Q: What surface does the binder cover on this target, a bacterial Schlafen AlbA-2 domain-containing protein?

Target sequence: MTPELVRELIARGEALTLEFKGEERRQLSENDLVETVVCMANRPTQEMGYVLIGVEDDGRVTGARPRDAGGIDPLRIQALIANRTRPSLSCRVWVVELEGKPVLVIEVPRSCKDLCVRVRV

Starting binder: SRKELLRQYRREARKVHREYLDRLKRSGDFDPDNVDPNSDAYIDFAIRIDRAYAYYQYKLKNA

This is the structural model for those sequences.
């Protein structure tokens, strides 16, 4: 995942396969993050889905807030999603720098046979 | 607008999912390691997710 590809996704705008989540006002809770991913996984379309955390509704890049010792660990986000979903979602996760700001990119496969649900608090 | 319709669809899908979870929690049937796709609650959840999408598509076609 490159900054150029993320800029192309942002330029396309939100769609069934692309959701922006801004953190300018506040950080998403873990429950909100997992619910956003579940909604993307349950989409009706086969194209790969993407959730961009750190991009506002209007496409402005404001940056994802740090979660781990002043940073963001993509492996911890991947594990959080896998542990908190059933069927378990194996998402690819990147932190991509745009305009000096981190954007958390979550690639969300479509849930195949069963609808995905969030488990645990 | 198309953006507003997408937001409405997402809002409805998230609401339907949350109501499914609340239903399981109230009935004591919640199992954090197992989802039963044959349960009445799951079937209702799946129907309502399909309806949310169908309504979104209908509104897009007529926008």
């Amino acid at each position: 995942m490159t900054p150029e590809l993320v800029r192309e996704l942002i330029a396309r705008g939100e769609a069934l396969t692309l959701e922006f989540k801004g953190e300018e006002r506040r950080q998403l809770s873990e429950n909100d993050l997992v619910e956003t991913v579940v909604c993307m996984a349950n989409r009706p379309t086969q194209e790969m889905g993407y959730v961009l955390i750190g991009v506002e509704d209007d496409g402005r890049v404001t940056g994802a807030r740090p979660r781990d010792a002043g940073g963001i660990d993509p492996l911890r986000i991947q594990a959080l999603i896998a542990n908190r979903t059933r069927p378990s979602l194996s998402c690819r996760v990147w932190v991509v720098e745009l305009e000096g700001k981190p954007v958390l990119v979550i690639e969300v496969p479509r849930s195949c046979k069963d609808l995905c649900v969030r488990v645990r608090v | 607008s198309r953006k507003e319709l997408l937001r409405q669809y997402r809002r409805e899908a998230r609401k339907v999912h949350r109501e499914y979870l609340d239903r399981l929690k109230r009935s004591g049937d919640f199992d954090p390691d197992n989802v039963d796709p044959n349960s009445d609650a799951y079937i209702d959840f799946a129907i309502r997710i399909d309806r949310a999408y169908a309504y979104y598509q209908y509104k897009l076609k007529n926008a």

A: Its two helices and their connecting loop cover a target helix and neighboring loops, where acidic residues such as Glu19 and Glu35 mix with nonpolar ones such as Leu16, Leu115 and Val117. All structures and outcomes here are computed rather than measured, so experiments could disagree.

Q: What do A13Q and L21F do in the binder's first helix?

A: The predicted effect is positive, and this design becomes the incumbent, the best so far. Ala13 only grazes the target's Cys39, whereas glutamine rests against it and hydrogen-bonds to its backbone. Phe21 extends leucine's contact with target Arg118 to Val119 and Arg120. Either mutation could be responsible.

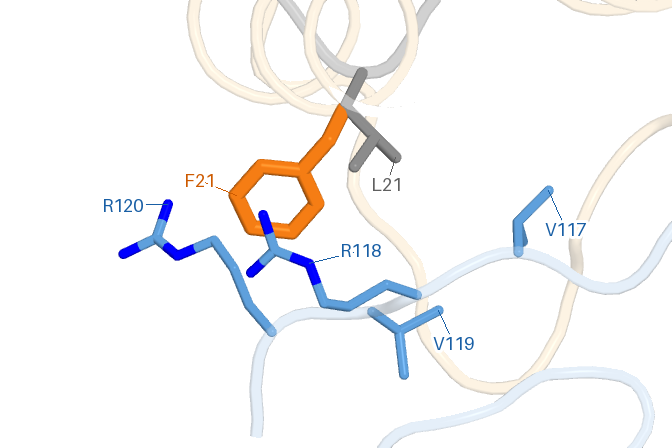
L21F beside target Val117 through Arg120, with the old side chain gray, the new one orange and target residues blue. Throughout, dashed lines are the polar contacts of just the one model drawn; some don't hold up in repeat predictions, and the text doesn't count them.

Q: And adding R14L there, with P37V in the loop?

A: This design is predicted to bind better and takes over as incumbent. Leu14 gives up arginine's salt bridge to target Glu19 but escapes the like charge of target Lys21, settling against Glu35 and Cys39. Val37 makes fuller contact with target Asp114 than proline does. The binder's Arg18 also gains a salt bridge to target Asp32.

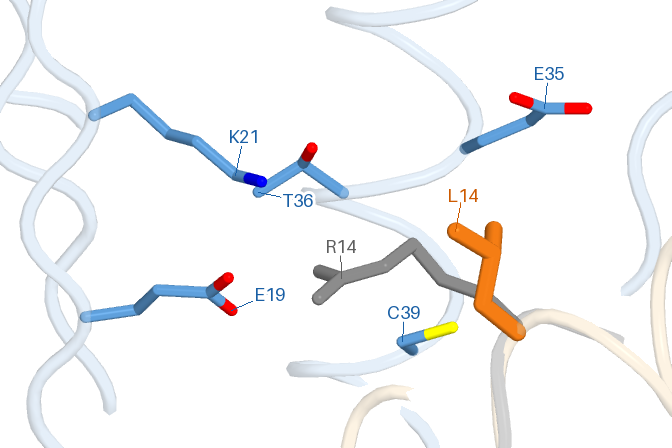
R14L with target Glu19, Lys21, Glu35, Thr36 and Cys39.

Q: What about Y9D and R18Q, both in the first helix?

A: They are predicted to weaken binding greatly, so the incumbent stays. Short, charged Asp9 hardly reaches the target's Leu16, which tyrosine covers. Neutral Gln18 cannot keep arginine's salt bridges to target Asp32 and Glu35.

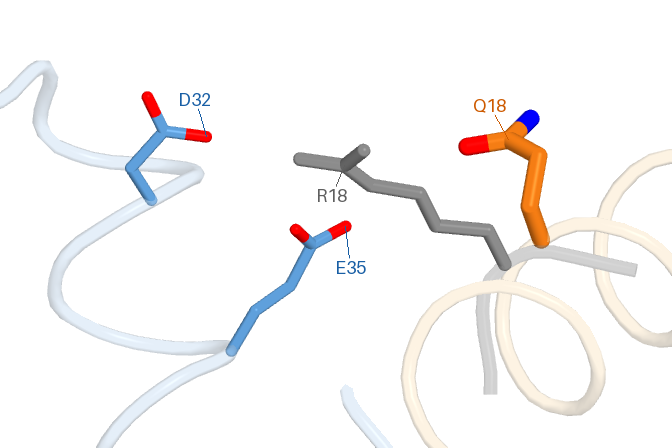
R18Q with target Asp32 and Glu35.

Q: How does Y20R in that helix fare with D33E in the loop?

A: Predicted binding is essentially unchanged, and neither is kept. Arg20 loses most of tyrosine's contact with target Val117, and Glu33 loses aspartate's faint touch on target Arg86. The binder's Leu24 now meets Val117, which may compensate.

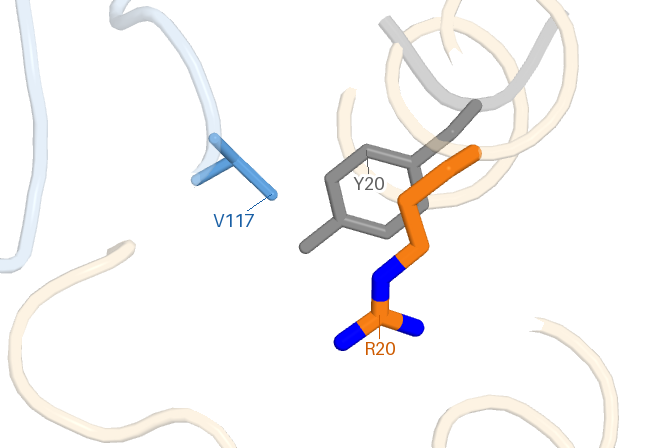
Y20R beside target Val117.

Q: What happens with Q13D and H17L in the first helix, plus V35W in the loop?

A: The predicted effect is strongly negative, and all are dropped. The binder cannot be placed reliably, so its new contacts are unknown. In the incumbent, Gln13 and His17 hydrogen-bond to target Cys39 and Asn42 respectively, and Val35 nestles against target Arg86 and Val117. Leucine's side chain cannot hydrogen-bond and tryptophan is much bulkier, but the cause is uncertain.

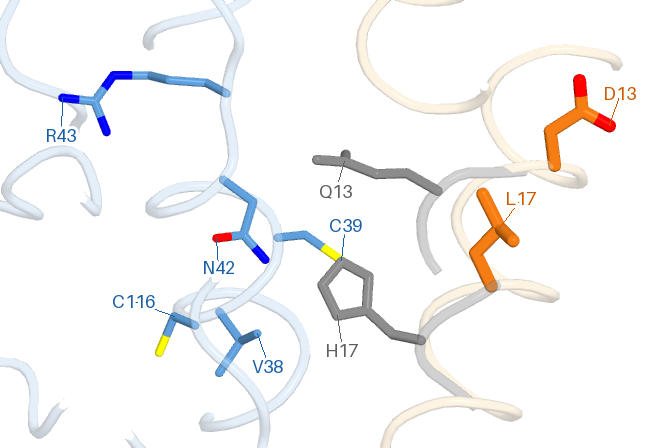
H17L and Q13D, laid onto the earlier design's pose, near target Val38, Cys39 and Asn42.

Q: And H17E, with A46M and I49A in the second helix?

A: This design is predicted to bind far worse and is discarded. Glu17 keeps the hydrogen bond to target Asn42 but loses histidine's contact with Val38 and Cys39, suggesting that the ring matters too. Ala49 loses isoleucine's contact with target Leu115, and Met46 does not replace it.

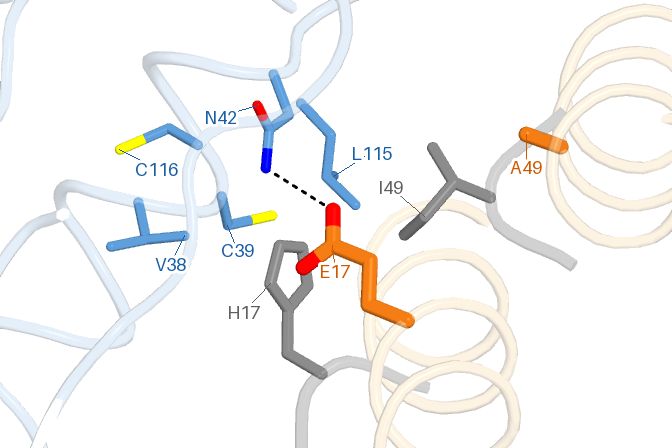
H17E and I49A near target Val38, Cys39, Asn42 and Leu115.

Q: What do K3D and R18K do in the first helix?

A: They are predicted to impair binding, leaving the incumbent in place. Asp3 loses lysine's hydrogen bond to the backbone of target Asp57. Lys18 still pairs with target Asp32 but no longer with Glu35, perhaps because its amine spans less than arginine's broad guanidinium group.

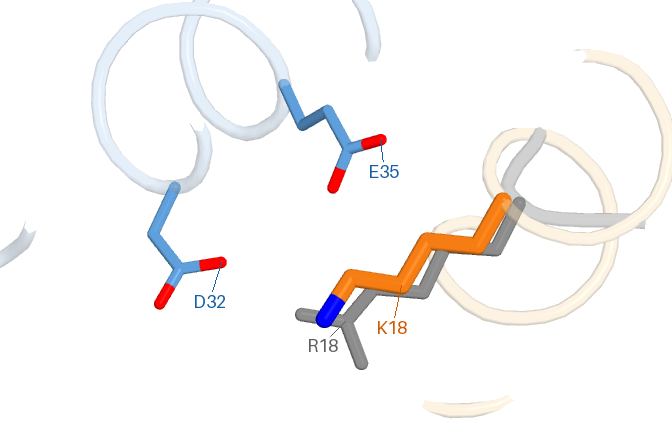
R18K with target Asp32 and Glu35.

Q: How about K25I in the first helix, F45M in the second and A63L at the C-terminus?

A: These mutations are predicted to strengthen binding, and all enter the incumbent. Ile25 leans against target Arg120, which lysine, sharing its charge, does not engage. Met45 touches target Leu115 and Val117 just as phenylalanine does, and position 63 stays clear of the target. Ile25 is a plausible contributor, though no design isolates it.

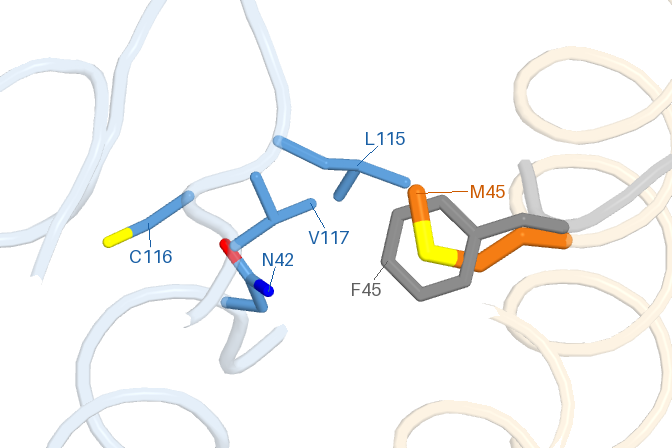
F45M near target Asn42, Leu115, Cys116 and Val117.

Q: What follows from Q13I and I25D, with Y53I in the second helix?

A: The design is predicted to bind much worse and is set aside. Ile13 still touches target Cys39 but cannot make glutamine's hydrogen bond. Ile53 keeps tyrosine's contact with target Pro44. Asp25 trades nonpolar contact for a salt bridge to target Arg120, while the binder's Arg18 loses its bridge to target Asp32.

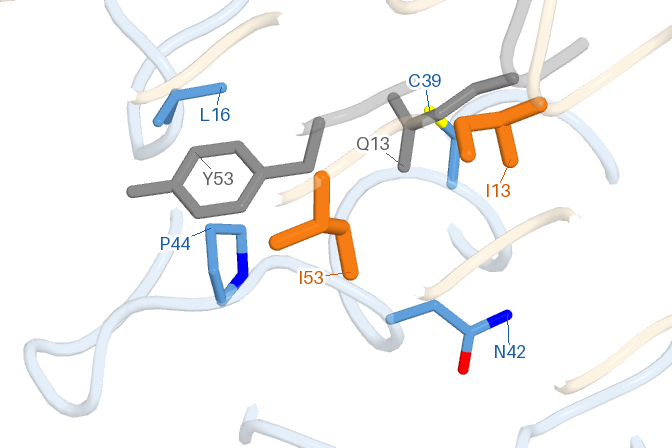
Q13I and Y53I near target Leu16, Cys39, Asn42 and Pro44.

Q: And Y9M and F21W, with Y42L in the second helix?

A: The predicted effect is sharply negative, so none is retained. No dependable binding arrangement emerges to explain it. The mutations replace Tyr9 on target Leu16, Phe21 along target Arg118 through Arg120, and Tyr42, which hydrogen-bonds to the backbone of target Leu115. Any of these might be responsible.

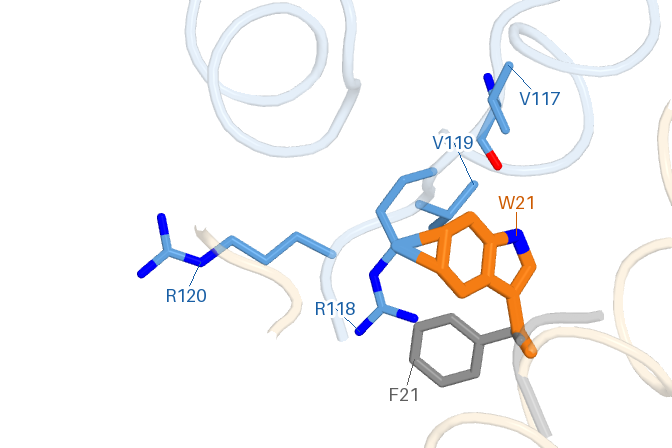
F21W near target Val117 through Arg120.

Q: What do L14F and I25Y do in the first helix?

A: The predicted effect is about neutral, and the incumbent stands. Phe14 adds target Asp32 to leucine's contacts. Tyr25 adds target Val119 and a hydrogen bond to the backbone of Arg120. However, the binder's Arg18 loses target Glu35 and its Phe30 loses target Arg120, so the larger rings may merely exchange contacts.

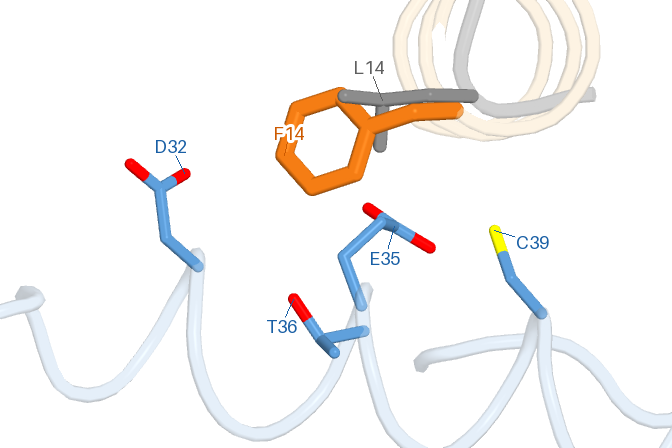
L14F with target Asp32, Glu35, Thr36 and Cys39.

Q: What about K3N and Y53D, one in each helix?

A: Together they are predicted to weaken binding, and neither carries forward. Lys3 only brushes target Asp57 and Asp58 in this incumbent, and asparagine loses even that. Asp53 still meets target Pro44, though a charge is a poor partner for that nonpolar ring. The binder's Tyr56 also leaves target Leu16. These contacts explain the result only loosely.

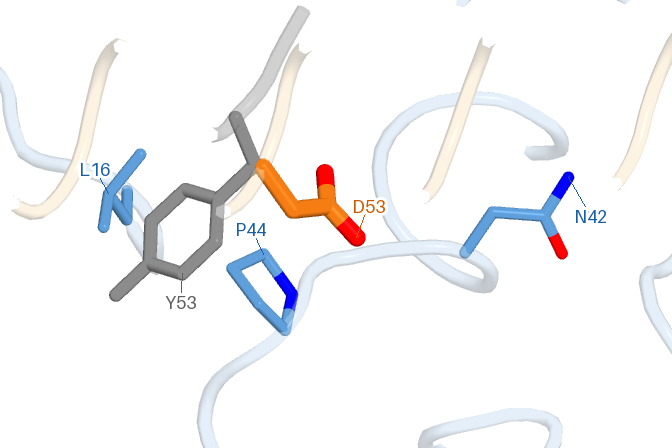
Y53D near target Leu16, Asn42 and Pro44.

Q: How do R7E and Q13L fare with V35F in the loop?

A: The design is predicted to bind worse and is rejected. In the first helix, Arg7 forms a salt bridge with target Glu14 and hydrogen-bonds to the backbone of Asp57, whereas glutamate puts a like charge beside Asp57. Leu13 loses the hydrogen bond to target Cys39 and scarcely reaches it. Phe35 keeps target Val117 but exchanges Arg86 for Pro87.

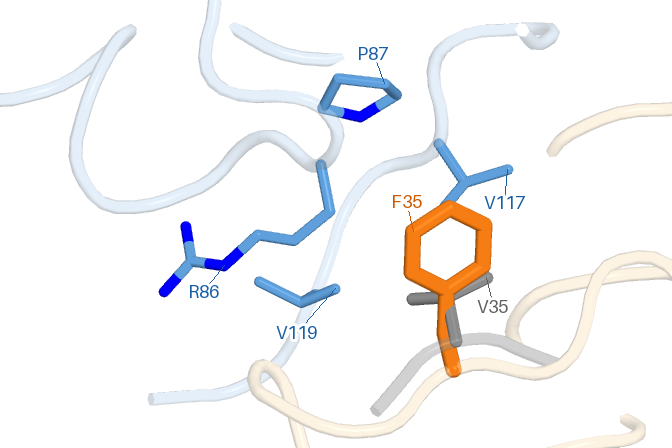
V35F with target Arg86, Pro87, Val117 and Val119.

Q: And R18K paired with Y42I?

A: This pair is predicted to impair binding severely, so the incumbent remains. Lys18 again bridges to target Asp32 but not Glu35. Ile42 touches target Val117 but lacks tyrosine's hydrogen bond to the Leu115 backbone. The drop exceeds that of the earlier R18K design, hinting that Tyr42 matters, although the backgrounds differ.

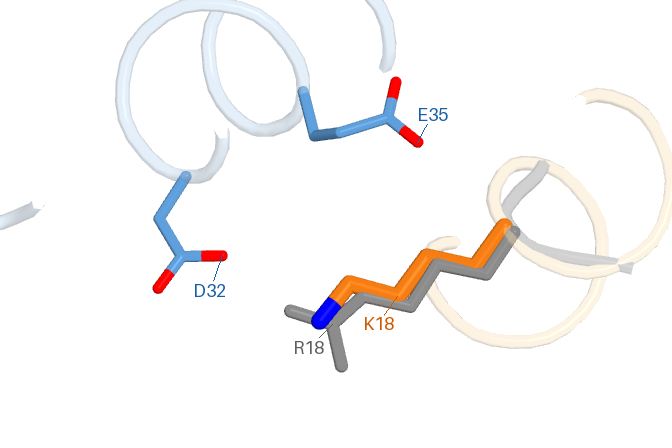
R18K beside target Asp32 and Glu35.

Q: What do R7L and R18N do?

A: Their predicted effect is heavily negative, and both are dropped. Leu7 loses arginine's links to target Glu14 and Asp57. Asn18 hydrogen-bonds to target Arg118 instead of pairing with Asp32 and Glu35. Removing these positive charges probably suits the acidic surface poorly.

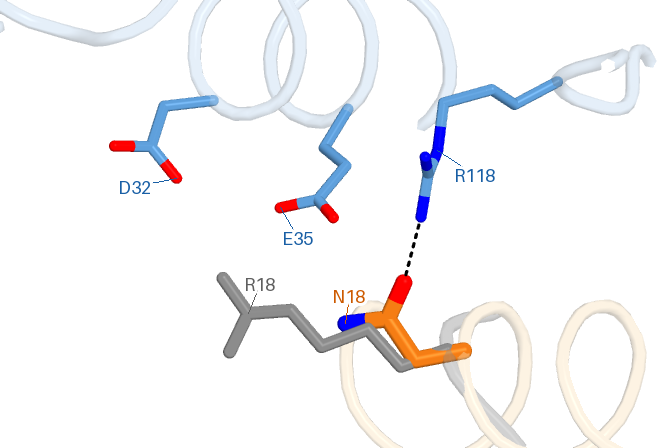
R18N with target Asp32, Glu35 and Arg118.

Q: How about Y9L and F21M?

A: The design is predicted to bind far worse and does not replace the incumbent. Leu9 only skims target Leu16, and Met21 retains just a trace of contact with target Arg118, losing Val119 and Arg120. Both remain nonpolar, so the rings' shape and reach probably matter.

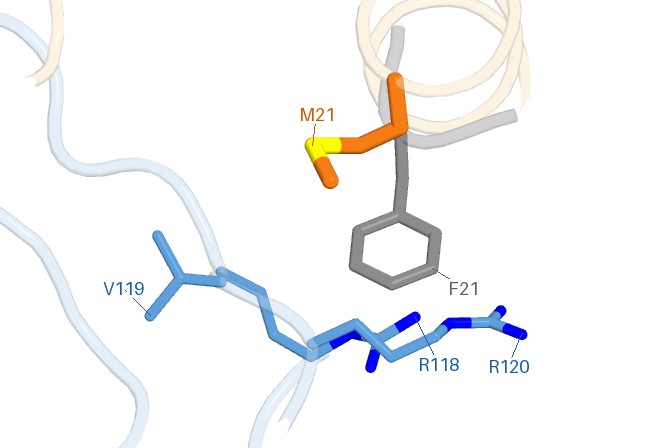
F21M near target Arg118, Val119 and Arg120.

Q: Which design is best overall?

A: The one carrying A13Q, R14L, L21F, K25I, P37V, F45M and A63L. It is predicted to bind far better than the start, with a confidently modelled interface.

Final binder: SRKELLRQYRREQLKVHREYFDRLIRSGDFDPDNVDVNSDAYIDMAIRIDRAYAYYQYKLKNL

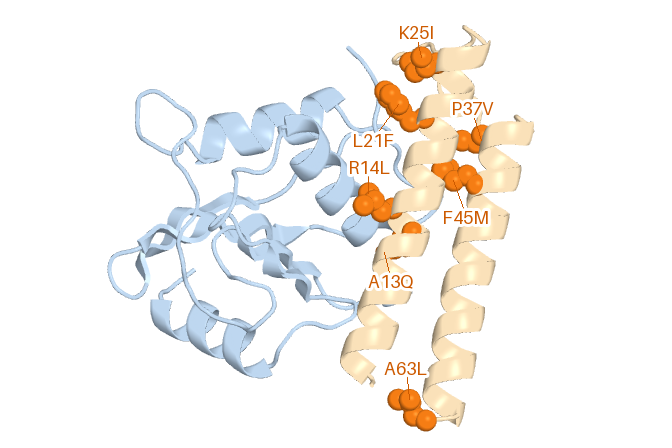
The whole final complex, with the target pale blue, the binder pale orange and side chains that differ from the start as orange spheres.

Q: What does this target want from a binder?

A: The predictions favor a first helix that meets the target's acids with arginines: Arg7 at Glu14, Arg10 at Glu19, and Arg18 at Asp32 and Glu35. They favor hydrogen bonds from the binder's Gln13, His17 and Tyr42 to the target's Cys39 backbone, Asn42 and Leu115 backbone, respectively.

Nonpolar contacts carry the rest. The predictions favor the binder's Tyr9 ring on target Leu16, its Phe21 ring along target Arg118 through Arg120, and its Tyr53 at target Pro44. Binder positions 14 and 25 accept leucine and isoleucine, or aromatic rings without net gain, while the binder's valines at 35 and 37 and Met45 cover the target loop around Leu115.

Because mutations always come in groups, individual roles remain inferences. Still, the predictions argue against acids at binder positions 7, 9, 13 and 17, against replacing Arg18 even with lysine, and against exchanging the binder's rings at 9, 21 and 42 for aliphatic side chains.